Client: The target is an MGMT family protein from Brevibacterium. The site takes in an early helix rich in charged residues, a second helix and nearby loops. The binder is an antibody Fv, numbered sequentially along each chain.

Target: MKQHAEPDDERHLAVRDAVRSVPAGAVATYGDIGKMVGIGPRQAGRLVGMNADRAPWWRVVYADGSPATCHSGTAPSLLQAEGVGFDGTRVDMRAHRFANRVEDGTDDRVESDAHRQGRSATSAR

Starting design: VH: QVQLVQSGAEVKKPGSSVKVSCKASGGTFSKRSIIWVRQAPGQGLEWMGRIIIPNDTINYAQKFQGRVTITADKSTTTAYMELSSLRSEDTAVYYCARGYAYFPSNGLDDWGQGTLVTVSS VL: DIQMTQSPSTLSASVGDRVTITCRASQSVSSWLAWYQQKPGKAPKLLIYKASSLQSGVPSRFSGSGSGTEFTLTISSLQPDDFATYYCQQLYDVPHTFGQGTKLEIK

In silico complex, binder last:
């Protein structure tokens, strides 16, 4: 439907909620966010950026612990204010990476799409 | 087949607390959310809060902030809701329901049988 | 918080009737709205999610439509099993508020 071509489409909101689930003092990688909602890290990065006005974008970091560079490089200051520790310019990922056992979210999305078309419920990976 | 089985009915005095359990069997517990909803006699459904099981994220409705505590135990596939400082208007049936962790738009597809909590003065 | 208002509060109808229940949101919730059926003494049952997607096992006489702030649940030919209370719920943002309910009674 045409209303799903906007920032409020299901995937955009799923990324919003996944980022919001990362508490102060913790970080997630773009890969972690992508795994939660069933998308790749590059698409996750785009959607995290699109949600910057309504989710704590600074808590999402690169796999090596490097903070986001957008918003004039303010992510390190925001993370430090939340008690996030650094090793040089990178987040101490062993101490601060959120949800060591991040669950794959693809089950939820695939089941929903199958029900929409009247097919028997079949999960995809 | 998913089943959510809640603890039995309780009668409480004002000012006390109640803790309702919600045990899930069948299906995946660790990839879902558990939502708590109450219904006072003759009234509608009221969203109280939820826990996103995979990462332990919790949201409370503002009305209950400070009085409600939601927890989950992955090893026993059981969620809990504790409501403190009970008053007579807290008399209600308390439901747990199962939703999707990151796609709440799929709705609450499984519900417990409900737990009646009666607060009498 | 997003307020959800249902109309009518009570609806009387006969078996075979086409009935429509409306739900209005205080702000746009996109298409992220669900409908539930509840019978006395029972837990609610999911009927529709994402405004128009039918839950597995729900009869095809139930349908949903709408987006933004205005949504409808339609029962195309009312059956005896359909006399119940119906609730909408927005799933756009927490708290995921419900409408106040619509009681569908036999005429």
């Amino acid at each position: 439907m045409k209303q799903h071509a906007e920032p409020d489409d299901e995937r955009h909101l799923a990324v919003r909620d996944a980022v919001r689930s990362v508490p102060a003092g913790a970080v997630a990688t773009y890969g972690d966010i992508g795994k939660m909602v069933g998308i790749g890290p590059r698409q996750a990065g785009r959607l995290v950026g699109m949600n910057a006005d309504r989710a704590p974008w600074w808590r999402v970091v690169y796999a090596d612990g490097s903070p986001a560079t957008c918003h004039s490089g303010t992510a390190p200051s925001l993370l430090q204010a939340e008690g996030v520790g650094f090793d040089g310019t990178r987040v101490d990922m062993r101490a601060h990476r959120f949800a060591n056992r991040v669950e794959d979210g693809t089950d939820d999305r695939v089941e929903s799409d199958a029900h929409r078309q009247g097919r028997s419920a079949t999960s995809a990976r | 087949q998913v089943q959510l089985v809640q603890s039995g009915a309780e009668v409480k005095k004002p000012g006390s607390s109640v803790k309702v359990s919600c045990k899930a069997s069948g299906g995946t517990f660790s990839k879902r959310s558990i939502i708590w909803v109450r219904q006072a006699p003759g009234q509608g459904l009221e969203w109280m809060g939820r826990i996103i099981i995979p990462n332990d994220t919790i949201n409370y409705a503002q009305k209950f902030q400070g009085r409600v505590t939601i927890t989950a135990d992955k090893s026993t596939t059981t969620a809990y809701m504790e409501l403190s400082s009970l008053r007579s208007e807290d008399t209600a049936v308390y439901y747990c329901a199962r939703g999707y962790a990151y796609f709440p738009s799929n709705g609450l597809d499984d519900w417990g049988q409900g737990t009646l909590v009666t607060v009498s003065s | 918080d997003i307020q959800m208002t249902q109309s009518p509060s009570t609806l009387s109808a006969s078996v075979g009737d086409r009935v429509t229940i409306t739900c209005r949101a205080s702000q746009s919730v996109s298409s992220w709205l669900a409908w539930y059926q509840q019978k006395p003494g029972k837990a609610p049952k999911l009927l529709i999610y994402k405004a128009s997607s039918l839950q597995s096992g729900v009869p095809s006489r139930f349908s949903g439509s709408g987006s933004g702030t205005e949504f409808t649940l339609t029962i195309s030919s009312l059956q005896p099993d359909d006399f119940a209370t119906y609730y909408c719920q927005q799933l756009y943002d927490v708290p995921h508020t419900f409408g106040q309910g619509t009681k569908l009674e036999i005429k």

Consultant: Every structure and binding effect I describe comes from computer prediction rather than laboratory measurement.

Client: Round one changes heavy-chain Arg32 to Phe, heavy-chain Thr57 to Ile and light-chain Asp93 to Ile. Arg32 has no stable contact, Thr57 rests against target Ser21, and Asp93 forms a salt bridge with target Arg20. Does the binder stick better?

Consultant: No, predicted binding is far worse, and no reliable pose emerges. Losing the salt bridge may contribute, but the mutations cannot be separated.

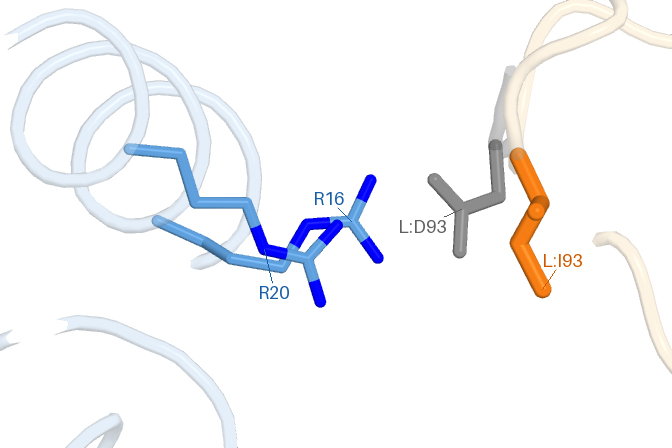
Light-chain Asp93 to Ile, overlaid on the earlier pose, with the old side chain gray, the new one orange and target Arg16 and Arg20 blue. The close-ups each come from a single predicted structure, whose polar contacts are dashed; the text counts only contacts that most of the models share.

Client: What would you anticipate from heavy-chain Phe103 to Leu with light-chain Tyr49 to Gln and Lys50 to Tyr? Phe103 lies against target Glu10 and Ala14, Lys50 pairs with Glu10, and Tyr49 has no lasting contact.

Consultant: A steep predicted decline, with no trustworthy pose. Removing both a ring and a positive charge beside Glu10 could be costly, though neither is tested alone.

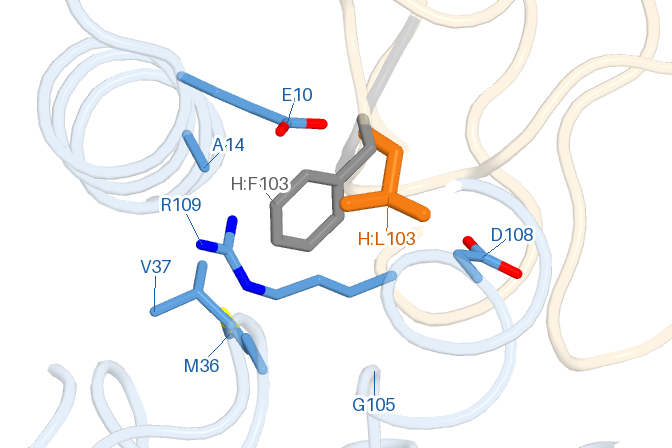
Heavy-chain Phe103 to Leu, overlaid on the earlier pose near target Glu10, Ala14 and Val37.

Client: How would you classify heavy-chain Ser30 to Tyr? The serine hydrogen-bonds to target Glu103.

Consultant: Neutral in predicted affinity. The pose moves and the tyrosine only grazes Glu103, so that bond seems dispensable. The starting design remains the current lead.

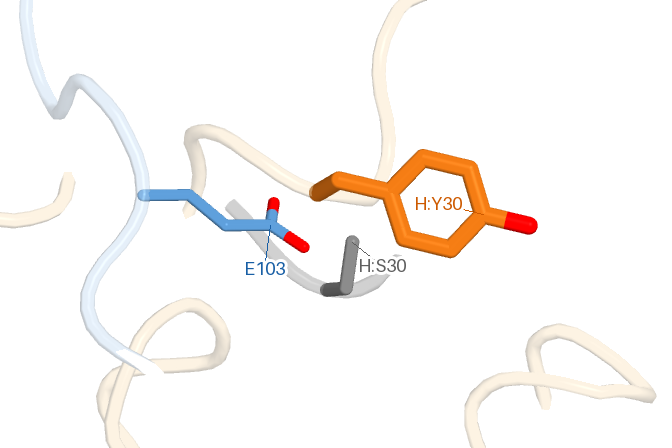
Heavy-chain Ser30 to Tyr beside target Glu103.

Client: Would heavy-chain Phe103 to Tyr, at that CDR-H3 contact with target Glu10 and Ala14, tighten or loosen the grip?

Consultant: Tighten it greatly, by prediction, making this the current lead. The ring keeps those contacts, adds target Arg11 and Val37, and hydrogen-bonds to the Val37 backbone. As the pose adjusts, light-chain Asp93 also pairs with target Arg16. The added hydroxyl probably anchors a ring that already fits.

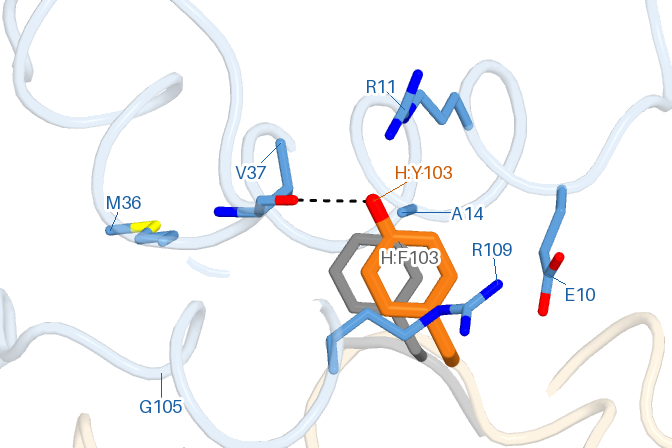
Heavy-chain Phe103 to Tyr among target Glu10, Arg11, Ala14 and Val37.

Client: Does heavy-chain Tyr100 to Pro help? This CDR-H3 tyrosine has no consistent target contact.

Consultant: No, modelled binding is worse. Proline makes no stable contact either, and the binder moves. Heavy-chain Pro104 meets target Leu13, but light-chain Asp93 loses target Arg16. Proline's rigid backbone may reshape the loop.

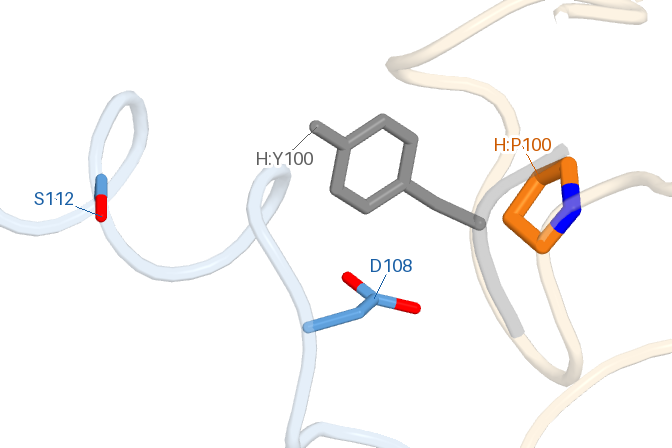
Heavy-chain Tyr100 to Pro near target Asp108 and Ser112.

Client: What do you expect from light-chain Asp93 to Ser? The CDR-L3 aspartate bridges target Arg16 and Arg20.

Consultant: A large computed decline, without a dependable pose. Serine is polar but uncharged, so these arginines apparently need a negative partner. That also fits the isoleucine in round one.

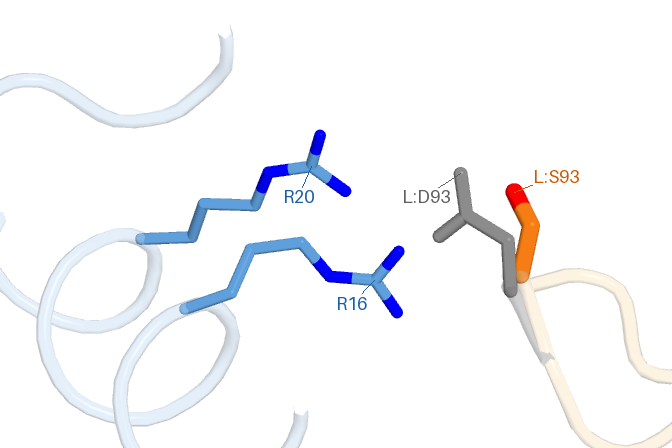
Light-chain Asp93 to Ser, overlaid on the earlier pose beside target Arg16 and Arg20.

Client: Is light-chain Gln55 to Ser affinity-enhancing, affinity-reducing or neutral? This CDR-L2 glutamine has no regular target contact.

Consultant: Predicted to be neutral, so it is not kept. Serine makes no steady contact either. In a shifted pose, heavy-chain Arg32 and Tyr100 reach target Glu111, and Tyr100 bonds to target His115, while heavy-chain Tyr103 loses packing with target Val37. These changes may cancel.

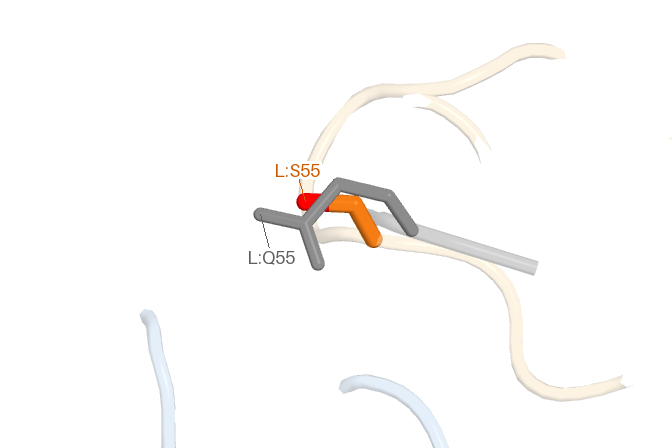
Light-chain Gln55 to Ser, with no target residue close enough to draw.

Client: Would heavy-chain Thr57 to Ser tighten or loosen things? The threonine, in CDR-H2, sits against target Ser21.

Consultant: Tighten them, the prediction says, and this becomes the current lead. Serine still touches Ser21, while the pose moves and light-chain Tyr92 loses its hydrogen bond to target Arg54. The contacts do not explain the gain.

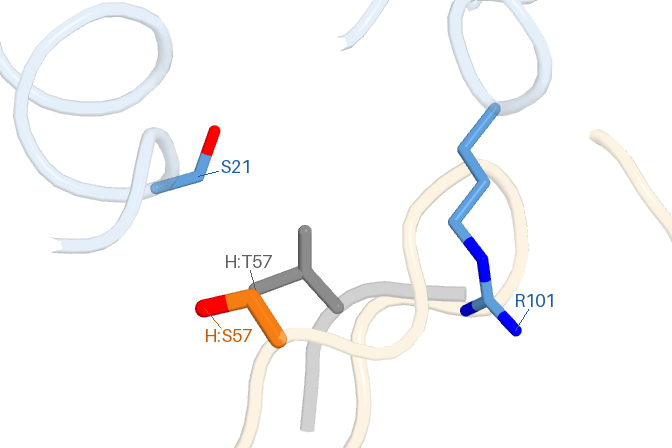
Heavy-chain Thr57 to Ser near target Ser21 and Arg101.

Client: Does light-chain Ser30 to Leu improve binding? The CDR-L1 serine just brushes target Asp8.

Consultant: No, predicted binding stays roughly where it was. Leucine lies against target Glu6 and Asp8, and the altered pose lets light-chain Ser31 bond to Asp8. However, light-chain Trp32 and Tyr92 lose their hydrogen bonds to Asp8, as does heavy-chain Tyr100 to target Arg109. It looks like an even trade, and the current lead stays.

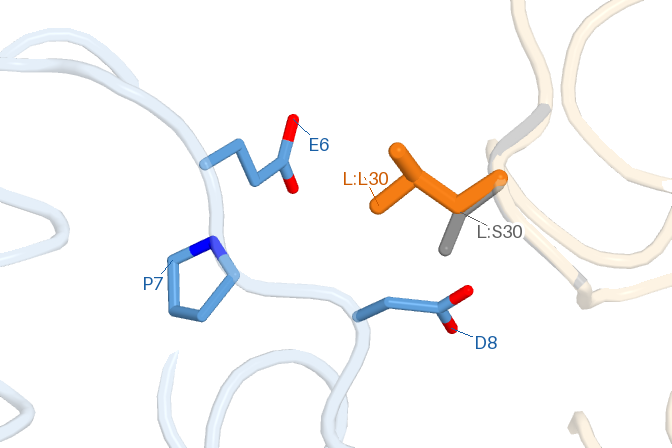
Light-chain Ser30 to Leu near target Glu6, Pro7 and Asp8, with the old binder overlaid on the new pose.

Client: What would you anticipate from heavy-chain Tyr103 to Trp? The tyrosine contacts target Glu10, Ala14 and Val37, and bonds to the Val37 backbone.

Consultant: A predicted decline. Tryptophan also reaches target Arg11 and Val110 but lacks the backbone bond. Elsewhere, light-chain Tyr92 regains target Arg54 and heavy-chain Tyr100 loses target Arg109. As with phenylalanine, a ring without the hydroxyl seems to offer less.

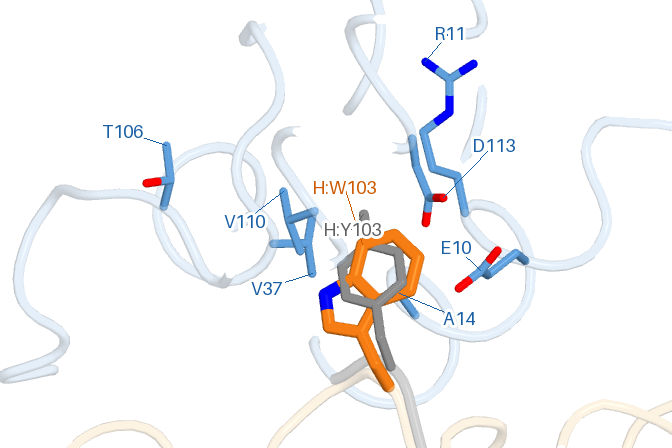
Heavy-chain Tyr103 to Trp among target Glu10, Arg11, Ala14, Val37 and Val110.

Client: Classify heavy-chain Ser30 to Tyr, Pro54 to Tyr and Tyr102 to Phe together. Ser30 now skims target Glu103, Pro54 leans on it, and Tyr102 contacts target Ala18, Met36, Val37 and Gly105.

Consultant: Affinity-enhancing in the prediction, so all three enter the current lead. Tyr30 lies against target Arg101 and Glu103. Tyr54 covers target Met36, Arg101 and Gly105 and hydrogen-bonds to the Glu103 backbone. Phe102 keeps the nonpolar contacts but loses Gly105, and heavy-chain Lys74 loses a salt bridge to Glu103. Broader aromatic coverage may explain the gain, but no single mutation can take the credit.

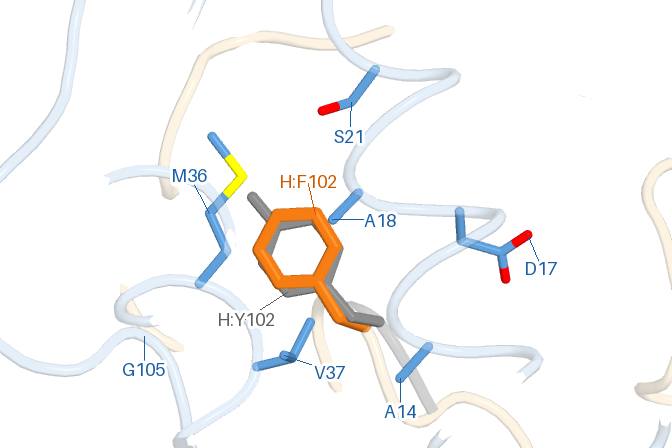
Heavy-chain Tyr102 to Phe near target Ala18, Met36, Val37 and Gly105.

Client: Would heavy-chain Tyr54 to Asn tighten or loosen the grip, given those contacts with target Met36, Arg101, Glu103 and Gly105?

Consultant: Loosen it, as modelled. The pose changes, asparagine touches only target Val102, and heavy-chain Asn106 meets target Arg109. The shorter side chain probably cannot span the gap between helix and loop.

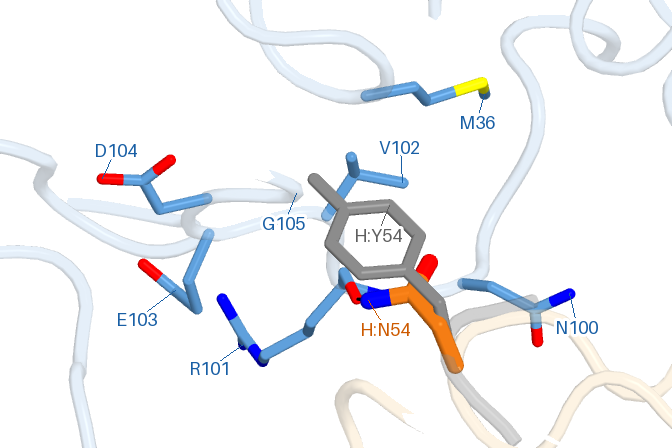
Heavy-chain Tyr54 to Asn near target Met36, Arg101, Val102 and Glu103.

Client: Does heavy-chain Asn55 to Trp make it stick better? The asparagine hydrogen-bonds to target Ser21 and touches target Phe98.

Consultant: No, predicted binding is much worse. Tryptophan settles against target Ala14, Asp17, Ala18, Met36 and Val37, and the binder shifts. Despite new contacts, including a salt bridge from heavy-chain Arg50 to Asp17, heavy-chain Ser57, Phe102 and Tyr103 lose Ser21, Ala18 and Ala14 respectively. The bulky ring likely displaces its neighbors.

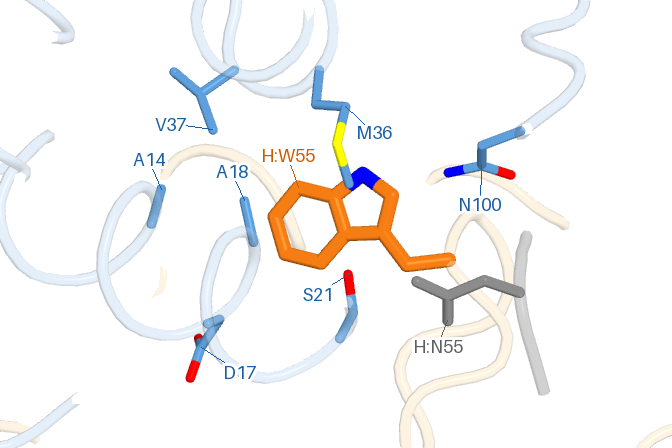
Heavy-chain Asn55 to Trp among target Ala14, Asp17, Ala18, Ser21, Met36 and Val37.

Client: What would you expect from heavy-chain Tyr103 to Asp, replacing the ring against target Glu10, Ala14 and Val37?

Consultant: A sharp predicted decline, with no credible pose. Aspartate probably gives up the nonpolar packing while bringing a repelling charge near Glu10.

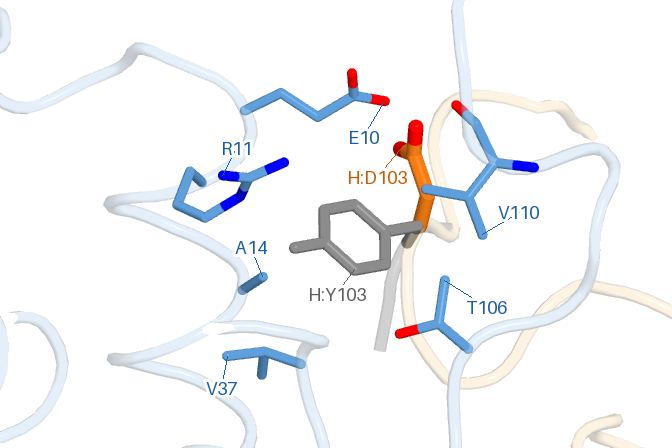
Heavy-chain Tyr103 to Asp, overlaid on the earlier pose near target Glu10, Ala14 and Val37.

Client: How would you classify heavy-chain Pro104 to Leu? The proline has only glancing contact with target Asp17.

Consultant: Affinity-reducing, by prediction. Leucine hardly reaches Asp17 either. The pose moves, pairing heavy-chain Lys31 with target Glu111 and light-chain Tyr92 with target Arg54. These contacts do not explain the decline, but proline may hold CDR-H3 in shape.

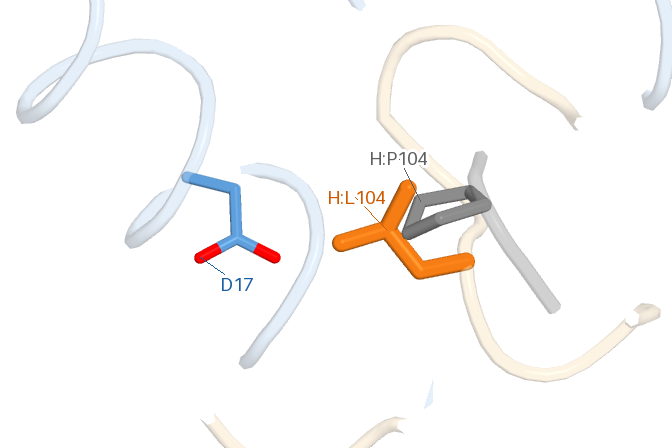
Heavy-chain Pro104 to Leu beside target Asp17.

Client: Would heavy-chain Tyr54 to Val and Asn106 to Leu, with light-chain Leu54 to Ile, tighten or loosen the grip? Tyr54 spans target Met36 and the loop around Glu103, Asn106 grazes target Glu10, and Leu54 has no stable contact.

Consultant: It is predicted to loosen. Val54 only brushes target Asn100 and Arg101, Leu106 skims target Glu10 and Asp113, and Ile54 makes no steady contact. Light-chain Tyr49 and Lys50 gain Asp113, and heavy-chain Phe102 gains target Ala14. Losing the tyrosine is a plausible cause, given the asparagine result, but is not isolated here.

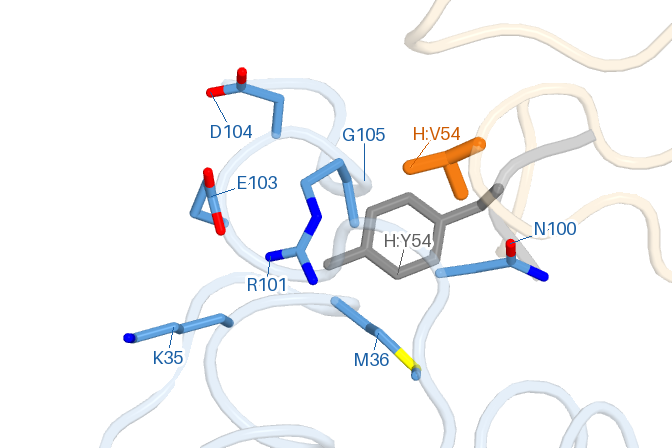
Heavy-chain Tyr54 to Val near target Met36, Asn100, Arg101 and Glu103.

Client: Which design is best overall?

Consultant: The lead from round eleven, with a confidently modelled interface and far better predicted binding than the start. It carries heavy-chain Ser30 to Tyr, Pro54 to Tyr, Thr57 to Ser, Tyr102 to Phe and Phe103 to Tyr.

Final design: VH: QVQLVQSGAEVKKPGSSVKVSCKASGGTFYKRSIIWVRQAPGQGLEWMGRIIIYNDSINYAQKFQGRVTITADKSTTTAYMELSSLRSEDTAVYYCARGYAFYPSNGLDDWGQGTLVTVSS VL: DIQMTQSPSTLSASVGDRVTITCRASQSVSSWLAWYQQKPGKAPKLLIYKASSLQSGVPSRFSGSGSGTEFTLTISSLQPDDFATYYCQQLYDVPHTFGQGTKLEIK

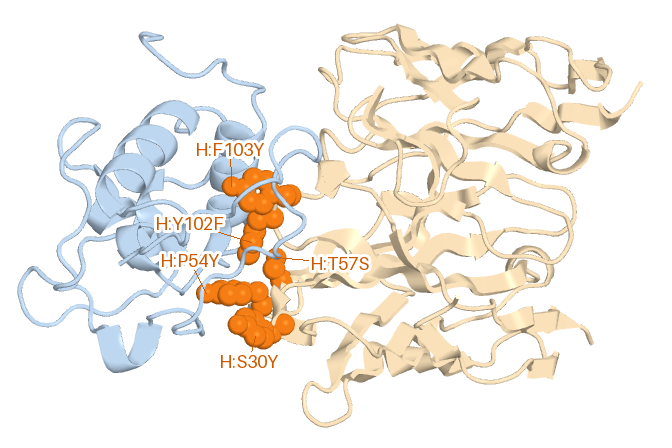
The final complex, with the target pale blue, the binder pale orange and side chains that differ from the start as orange spheres.

Client: So what does this target want from a binder?

Consultant: The predictions favor aromatic rings that also hydrogen-bond to the target's backbone: heavy-chain Tyr103 at target Val37 and heavy-chain Tyr54 at target Glu103. Heavy-chain Phe102 covers the nonpolar patch of target Ala18, Met36 and Val37, while small polar residues suit heavy-chain 55 and 57 beside target Ser21.

They also favor a negative charge at light-chain 93, facing target Arg16 and Arg20. Light-chain Lys50 pairs with target Glu10, and light-chain Trp32 and Tyr92 hold target Asp8 and Leu13, though none of these is tested alone.

They argue against neutralizing light-chain Asp93, shrinking heavy-chain Tyr54, placing bulk at heavy-chain 55, or putting an acid or tryptophan at heavy-chain 103. In CDR-H3, they disfavor adding proline at 100 or removing it at 104, even though those positions had little target contact when changed.